# Side-chain replacements in a minibinder against an Intrasporangiaceae peroxiredoxin

## The starting interface

The starting design, an 88-residue minibinder, rests its strands and loops against a peroxiredoxin family protein from Intrasporangiaceae. All structures and outcomes here are computed predictions, untested by experiment.

Target: MLPNGSPFPQLSLPTPGGDELVLPAATQGGYAVVLVYRGAWCPYCVGQLRSFATRHDLLMAENITTVALSADSRATARQTVQDLHIPFAVGCEADVPKVAKALECYTDPDMTFFQSSGFVLDTDGNIMLSLYSSGPIGRLGPADVSGFVNRRRDKNGATAS

Starting design: MKEEIAKLLGYEIIKIEGNKVEAKGLDGESNLTFYLNEDDVYGVFKFKKPVSKEKVEKKAERLRKKYPDVVVAKNSRDPNSYSIVVEL

Computed backbone of the complex, before any changes:
Amino acid sequence: MLPNGSPFPQLSLPTPGGDELVLPAATQGGYAVVLVYRGAWCPYCVGQLRSFATRHDLLMAENITTVALSADSRATARQTVQDLHIPFAVGCEADVPKVAKALECYTDPDMTFFQSSGFVLDTDGNIMLSLYSSGPIGRLGPADVSGFVNRRRDKNGATAS
Amino acid sequence: MKEEIAKLLGYEIIKIEGNKVEAKGLDGESNLTFYLNEDDVYGVFKFKKPVSKEKVEKKAERLRKKYPDVVVAKNSRDPNSYSIVVEL
């Protein structure tokens, strides 16, 4: 697994809106949660994405940006964004063997999708927390991410204006 | 609340296991499995045949009158299946 304190691997993925999602650069200057999800066919992933979507403004007020990524096609990712009213960037068409090797994520046996994983990044794009699942369940939730960041911010970060 | 959500969607509860509810459609066209959490509900409709998103949106109309934050998402791999997420 990727060690805490190390930089998040550099990734570039298309998004359904046409922009590239470039990590960790896209979230530098703020905290981030990176959601690696299985696909729009997975109800647990749909639930997670919607949970972060509905809490996006609260997280942003805490300087926490959500991003997500999967191997879903651009068309499928567009449908997911539309169905769930996702206000944050969603990377699509990920090269599963390449990206899973970089992130050390579990995949299906044929390496066609990622198993659920999540990362919390500090303001410099370094990993504060990684969560890896080998299967369909086990994922970050927005309340846990908020609590985790705020506790560490309070413990470490009272010095910034 | 489990009973109310199932009723407003048009489903009769078959089984409850903790926060998980399994329900059968009163119209005989589908089953619904959902999980009631503190802040939300997520569920899966399974239809006997492919249906449009609009048909599933109509099933959620009564529920939206009480819980206005409801989204329906198509399953990208199963045309017989939709997800529903309700914010409580």
């Amino acid at each position: 697994m990727l060690p805490n304190g190390s930089p998040f691997p550099q990734l570039s993925l298309p998004t359904p809106g046409g922009d590239e999602l470039v990590l960790p650069a896209a979230t530098q200057g703020g905290y981030a949660v990176v959601l690696v999800y299985r696909g729009a066919w997975c109800p647990y992933c749909v639930g997670q994405l919607r949970s972060f979507a509905t809490r996006h403004d609260l997280l942003m007020a805490e300087n926490i940006t959500t991003v997500a990524l999967s191997a879903d096609s651009r068309a499928t990712a567009r449908q997911t964004v539309q169905d769930l009213h996702i206000p944050f960037a969603v990377g699509c068409e990920a090269d599963v063997p390449k990206v899973a090797k970089a992130l050390e994520c579990y995949t299906d046996p044929d390496m066609t999708f990622f198993q659920s994983s999540g990362f919390v990044l500090d303001t410099d794009g370094n990993i504060m927390l990684s969560l890896y699942s080998s299967g369909p369940i086990g994922r970050l939730g927005p309340a846990d991410v908020s609590g985790f960041v705020n506790r560490r911010r309070d413990k470490n970060g009272a010095t910034a204006s | 609340m489990k009973e109310e959500i199932a009723k407003l969607l048009g489903y009769e509860i078959i089984k409850i296991e903790g926060n998980k509810v399994e329900a059968k459609g009163l119209d005989g066209e589908s089953n619904l499995t959902f999980y009631l959490n503190e802040d939300d509900v997520y569920g899966v409709f399974k239809f006997k045949k492919p249906v449009s998103k609009e048909k599933v949106e109509k099933k959620a109309e009564r529920l939206r009158k009480k819980y206005p934050d409801v989204v329906v998402a198509k399953n990208s791999r199963d045309p017989n299946s939709y997800s529903i997420v309700v914010e409580l």

Binder residues Lys53, Asp69 and Glu87 form salt bridges with target Asp83, Arg50 and Arg55, respectively. The binder loop from Asn75 to Arg77 lies against target Ala40 and Trp41, while binder Val44 contacts target Pro43. The starting design is the first current lead.

## Strand 5 and nearby loops

The first variant combines V72D and K74R. Binder Val72 grazes target Asp83, to which Lys74 makes a backbone hydrogen bond. According to the prediction, the pair makes the binder much worse at holding the target. No reliable pose emerges; the new carboxylate may repel Asp83.

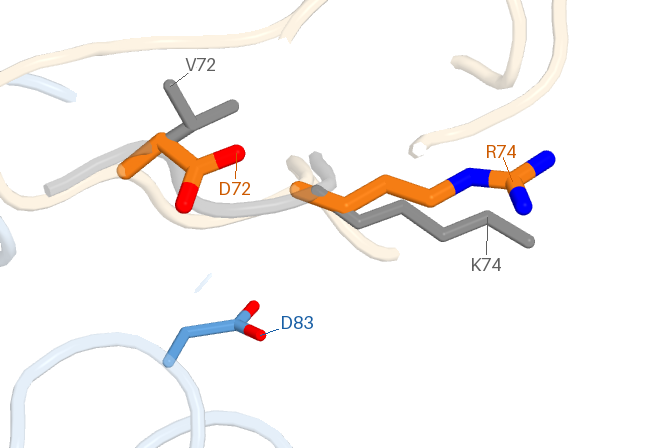
V72D and K74R near target Asp83, overlaid on the lead's pose, with old side chains gray, new ones orange and target residues blue. The close-ups each come from a single predicted structure, whose polar contacts are dashed; the text counts only contacts that most of the models share.

D69S replaces the aspartate paired with target Arg50. Its predicted affinity trails far behind that of the current lead. The placement becomes uncertain, suggesting that a short, neutral serine cannot substitute for the salt bridge.

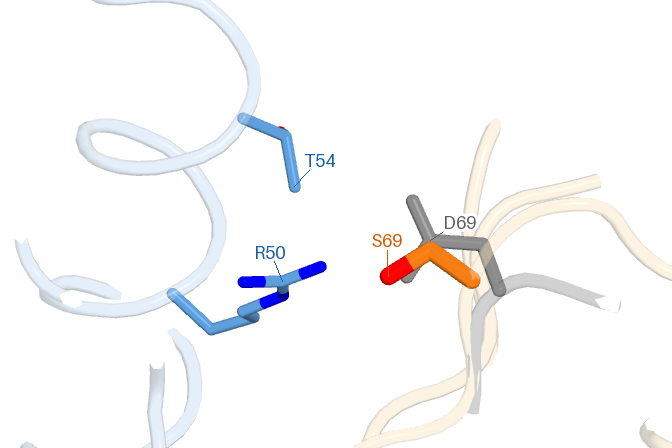
D69S overlaid on the lead's pose, with target Arg50 and Thr54.

The next variant carries D39Y, Y42W, N75W and R77M. Binder Asp39 and Tyr42 lack stable contacts, whereas Asn75 and Arg77 touch target Trp41, Asn75 also hydrogen-bonding to its backbone. Against the current lead, it loses heavily on predicted affinity. With no dependable pose, disruption around Trp41 is only one possible cause.

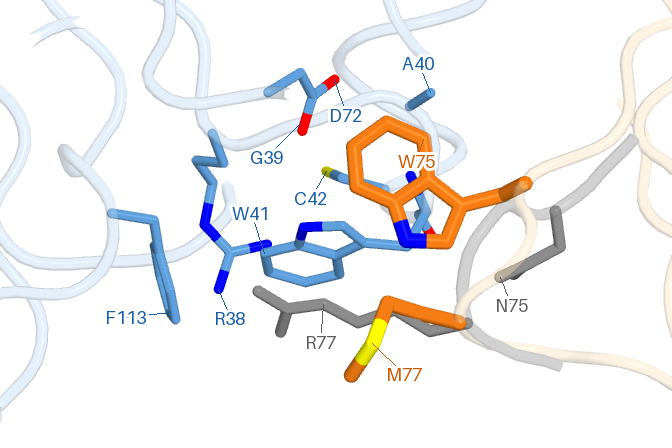
N75W and R77M overlaid on the lead's pose, around target Ala40, Trp41 and Phe113.

A73V and K74N alter the residues that respectively lean on target Asp83 and make a backbone hydrogen bond to it. Together they are predicted to weaken the binder's hold greatly. The complex is not confidently modelled; branched valine may crowd this close approach.

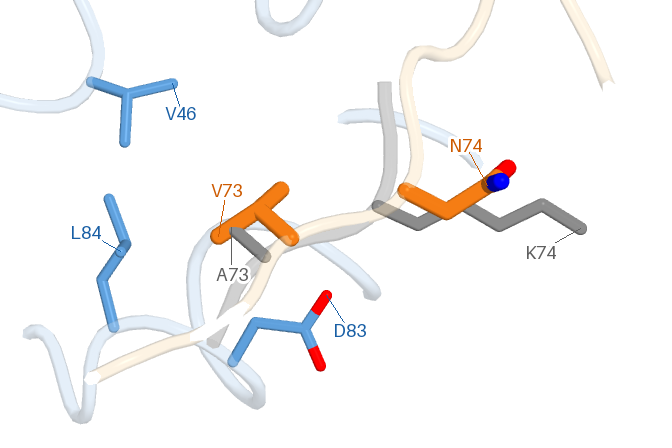
A73V and K74N with target Val46, Asp83 and Leu84.

D69Y and R77Y put tyrosines in place of the partners of target Arg50 and Trp41. The computed affinity falls far short of the current lead's. No clear pose results, and losing the Arg50 salt bridge could again suffice to explain this.

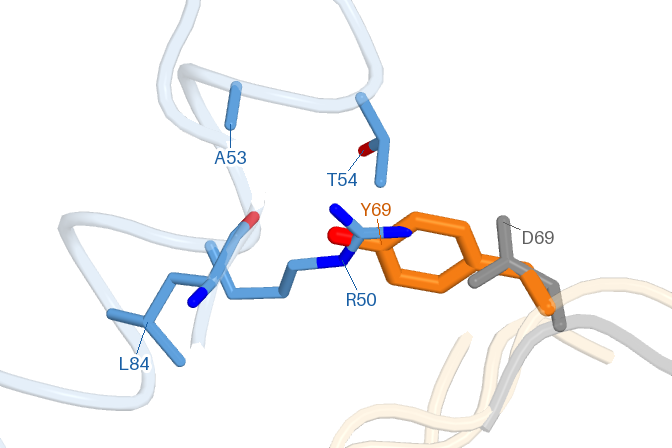
D69Y overlaid on the lead's pose, near target Arg50, Thr54 and Leu84.

V71Y enlarges a valine resting on target Arg50, while N75E acidifies the residue bonded to the Trp41 backbone. The variant loses to the current lead by a wide predicted margin. Its position is unresolved, but tyrosine may be too large, and glutamate lacks asparagine's hydrogen-bond donor.

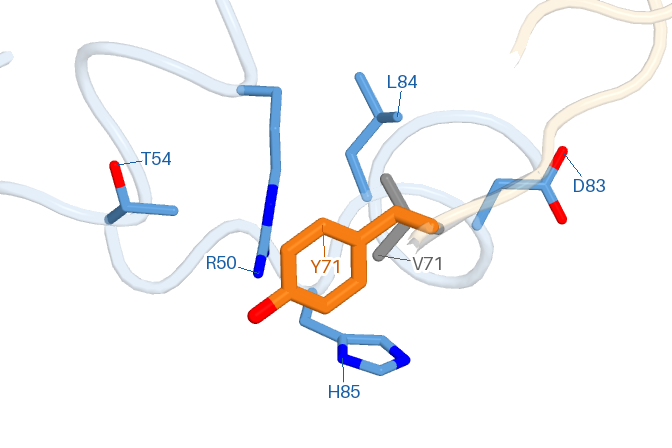
V71Y overlaid on the lead's pose, near target Arg50, Leu84 and His85.

D39E, D69W, R77N and E87Q together change the non-contacting Asp39 and the partners of target Arg50, Trp41 and Arg55. The prediction makes this binder far worse at holding the target. No credible pose appears, and the replacements' effects cannot be separated.

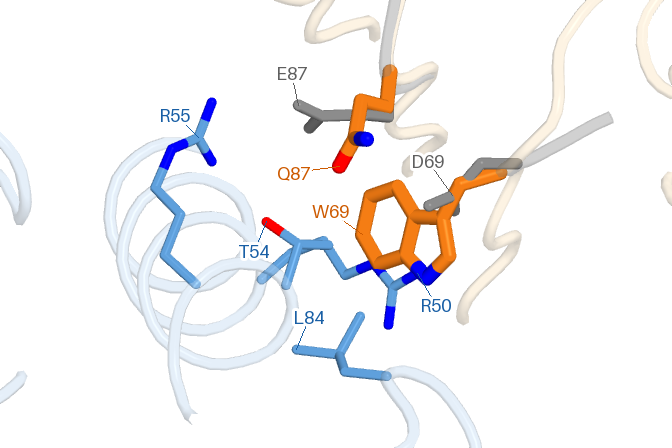
D69W and E87Q overlaid on the lead's pose, near target Arg50, Thr54 and Arg55.

## Helix 2, strand 6 and the Trp41 contact

K53R changes the salt-bridge partner of target Asp83, and S83T changes a binder serine that only brushes target Pro43 and Val46. The predicted affinity exceeds that of the current lead, and both replacements are carried forward. Arg53 retains the bridge, while Thr83 packs against Pro43 and Val46. The added methyl group plausibly helps, although it is not tested alone.

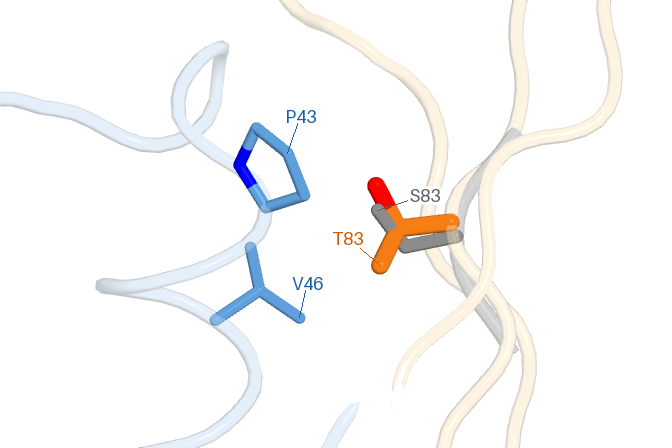
S83T with target Pro43 and Val46.

R53E and A73E acidify residues that respectively pair with and pack against target Asp83. Against the current lead, the variant loses badly on predicted affinity. It has no trustworthy pose, consistent with repulsion between the glutamates and Asp83.

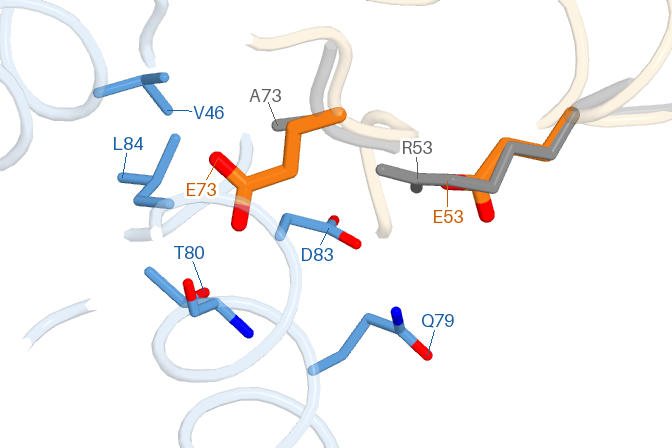
R53E and A73E overlaid on the lead's pose, near target Gln79, Asp83 and Leu84.

S76V and R77Y alter the loop where Ser76 touches target Ala40 and hydrogen-bonds to the Trp41 backbone, and Arg77 lies against Trp41. The modelled hold on the target is much poorer. The pose is uncertain, perhaps partly because valine lacks serine's hydroxyl.

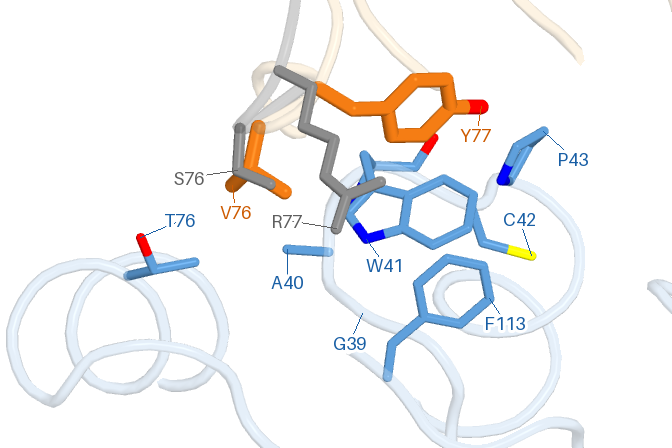
S76V and R77Y overlaid on the lead's pose, near target Ala40, Trp41 and Phe113.

## Across the binding face

Y35H, D39F, Y42F and E87L come together. In the current lead, Tyr35 and Asp39 skim target Tyr44 and Arg55, respectively; Tyr42 contacts Gly47; and Glu87 touches Thr54 and pairs with Arg55. The predicted affinity roughly equals the lead's, so the lead is retained. His35 and Phe39 make no persistent contact, Phe42 packs against Pro43 and Tyr44, and Leu87 grazes Thr54. The Arg55 bridge appears dispensable, or the new packing offsets its loss.

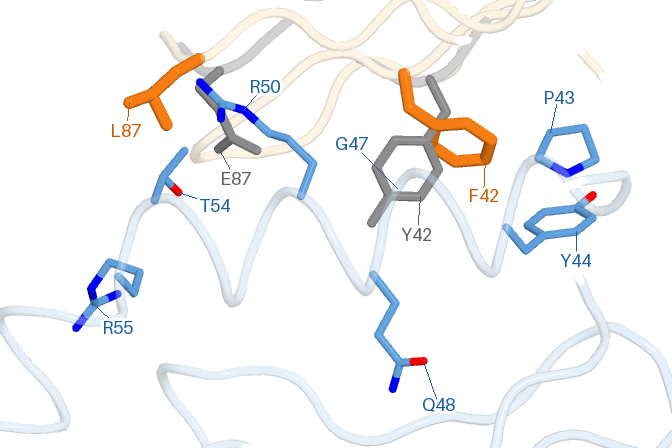
Y42F and E87L with target Pro43, Tyr44, Thr54 and Arg55.

R77D reverses the charge of the residue lying against target Trp41. It loses to the current lead by a large margin in predicted affinity. No pose is well supported. Arginine's long, cationic side chain probably suits the indole ring better than a short carboxylate does.

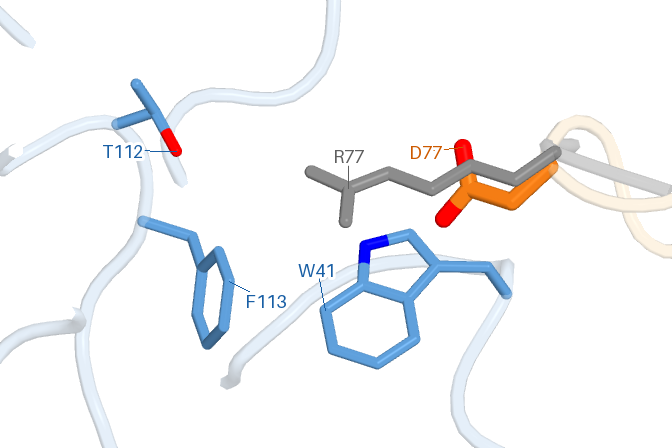
R77D overlaid on the lead's pose, with target Trp41, Thr112 and Phe113.

Y42L, R53P, D69Q and A73I replace the residues that contact target Gly47, pair with Asp83, pair with Arg50 and pack against Asp83, respectively. The binder is predicted to hold the target far less well. Leu42 reaches target Pro43 and Tyr44, Ile73 adds Val46, Val71 adds Leu84, and Asp39 pairs with Arg55. However, Pro53 and Gln69 lose their salt bridges, Lys74 its backbone bond and Ser76 its Ala40 contact. These losses apparently outweigh the gains, and proline may also distort helix 2.

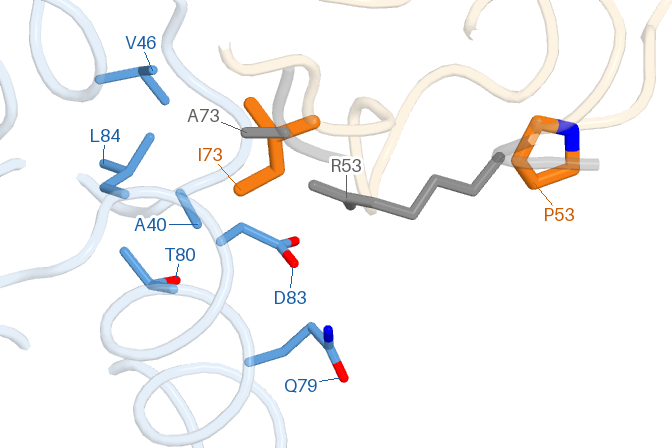
R53P and A73I near target Val46, Asp83 and Leu84.

V71I adds one carbon to the valine against target Arg50. Its computed affinity lies far below the current lead's. Ile71 keeps Arg50 and also reaches target Leu84, so the contacts do not explain the decline.

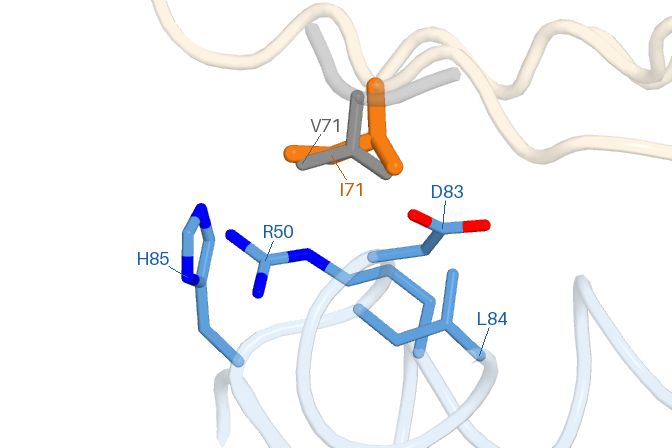
V71I with target Arg50, Asp83, Leu84 and His85.

## Around target Pro43

T83I replaces the binder threonine on target Pro43 and Val46. It wins on predicted affinity and becomes the current lead. Ile83 keeps these contacts and adds Trp41, suggesting that a larger nonpolar side chain fills this hydrophobic patch better. Elsewhere, Val71, Lys74 and Arg77 gain target Leu84, Gln79 and Phe113, respectively, while Asn75 loses its Trp41 hydrogen bond and Val85 its Arg50 contact.

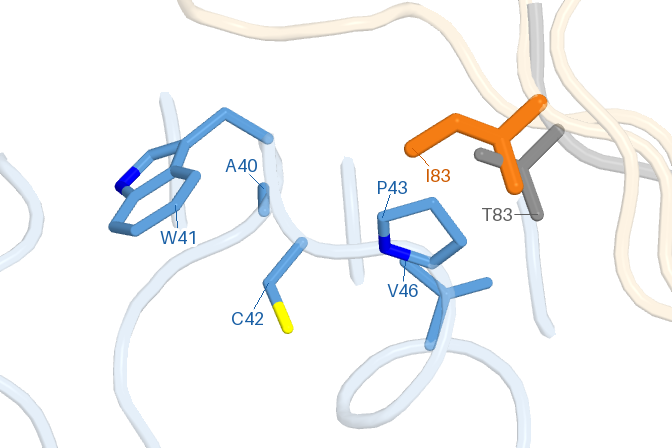
T83I with target Trp41, Pro43 and Val46.

Y35L, Y42M, R53K and E87A follow. Beforehand, Tyr35 grazes target Tyr44; Tyr42 covers Pro43, Tyr44 and Gly47; and Arg53 and Glu87 pair with Asp83 and Arg55, respectively. According to the prediction, the set improves the binder's hold, and it is carried forward. Leu35 and Met42 both pack against Pro43 and Tyr44, and Lys53 preserves its bridge. Ala87 only brushes Thr54, but binder Asp40 takes over Arg55 and Asp39 hydrogen-bonds to target Ser51. Contacts from Val71 to Leu84, Arg77 to Phe113 and Ile83 to Trp41 lapse. Better nonpolar packing may contribute, though no single replacement can be credited.

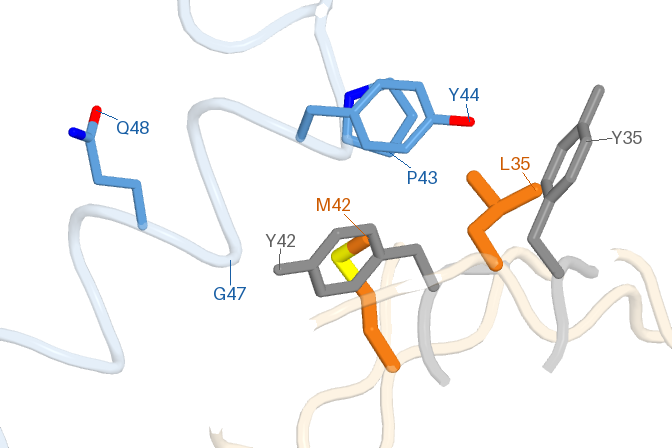
Y35L and Y42M with target Pro43, Tyr44, Gly47 and Gln48.

## What the target favors

This last variant is the best overall. It differs from the start by Y35L, Y42M, S83I and E87A, has a confidently modelled interface and is predicted to bind far better.

Final design: MKEEIAKLLGYEIIKIEGNKVEAKGLDGESNLTFLLNEDDVMGVFKFKKPVSKEKVEKKAERLRKKYPDVVVAKNSRDPNSYIIVVAL

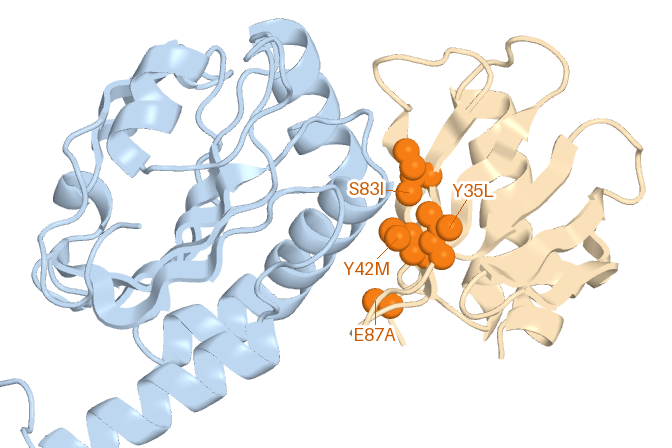
The final complex, target pale blue and binder pale orange, with side chains that differ from the start as orange spheres.

The predictions favor nonpolar binder side chains over target Pro43, Tyr44 and Val46: isoleucine at 83, the best-supported choice, alongside Leu35, Met42 and Val44. They also favor aspartate at 69 opposite target Arg50, and lysine or arginine at 53 opposite target Asp83. Target Arg55 can pair with binder Asp40 instead of Glu87.

Around target Trp41, the predictions favor keeping binder Arg77 and the hydrogen-bonding Asn75 and Ser76, although the latter two are never varied alone. They disfavor removing the charge at 69, enlarging Val71 and placing aspartate at 77. On evidence from combined replacements only, they also disfavor enlarging Ala73 or adding acids near target Asp83.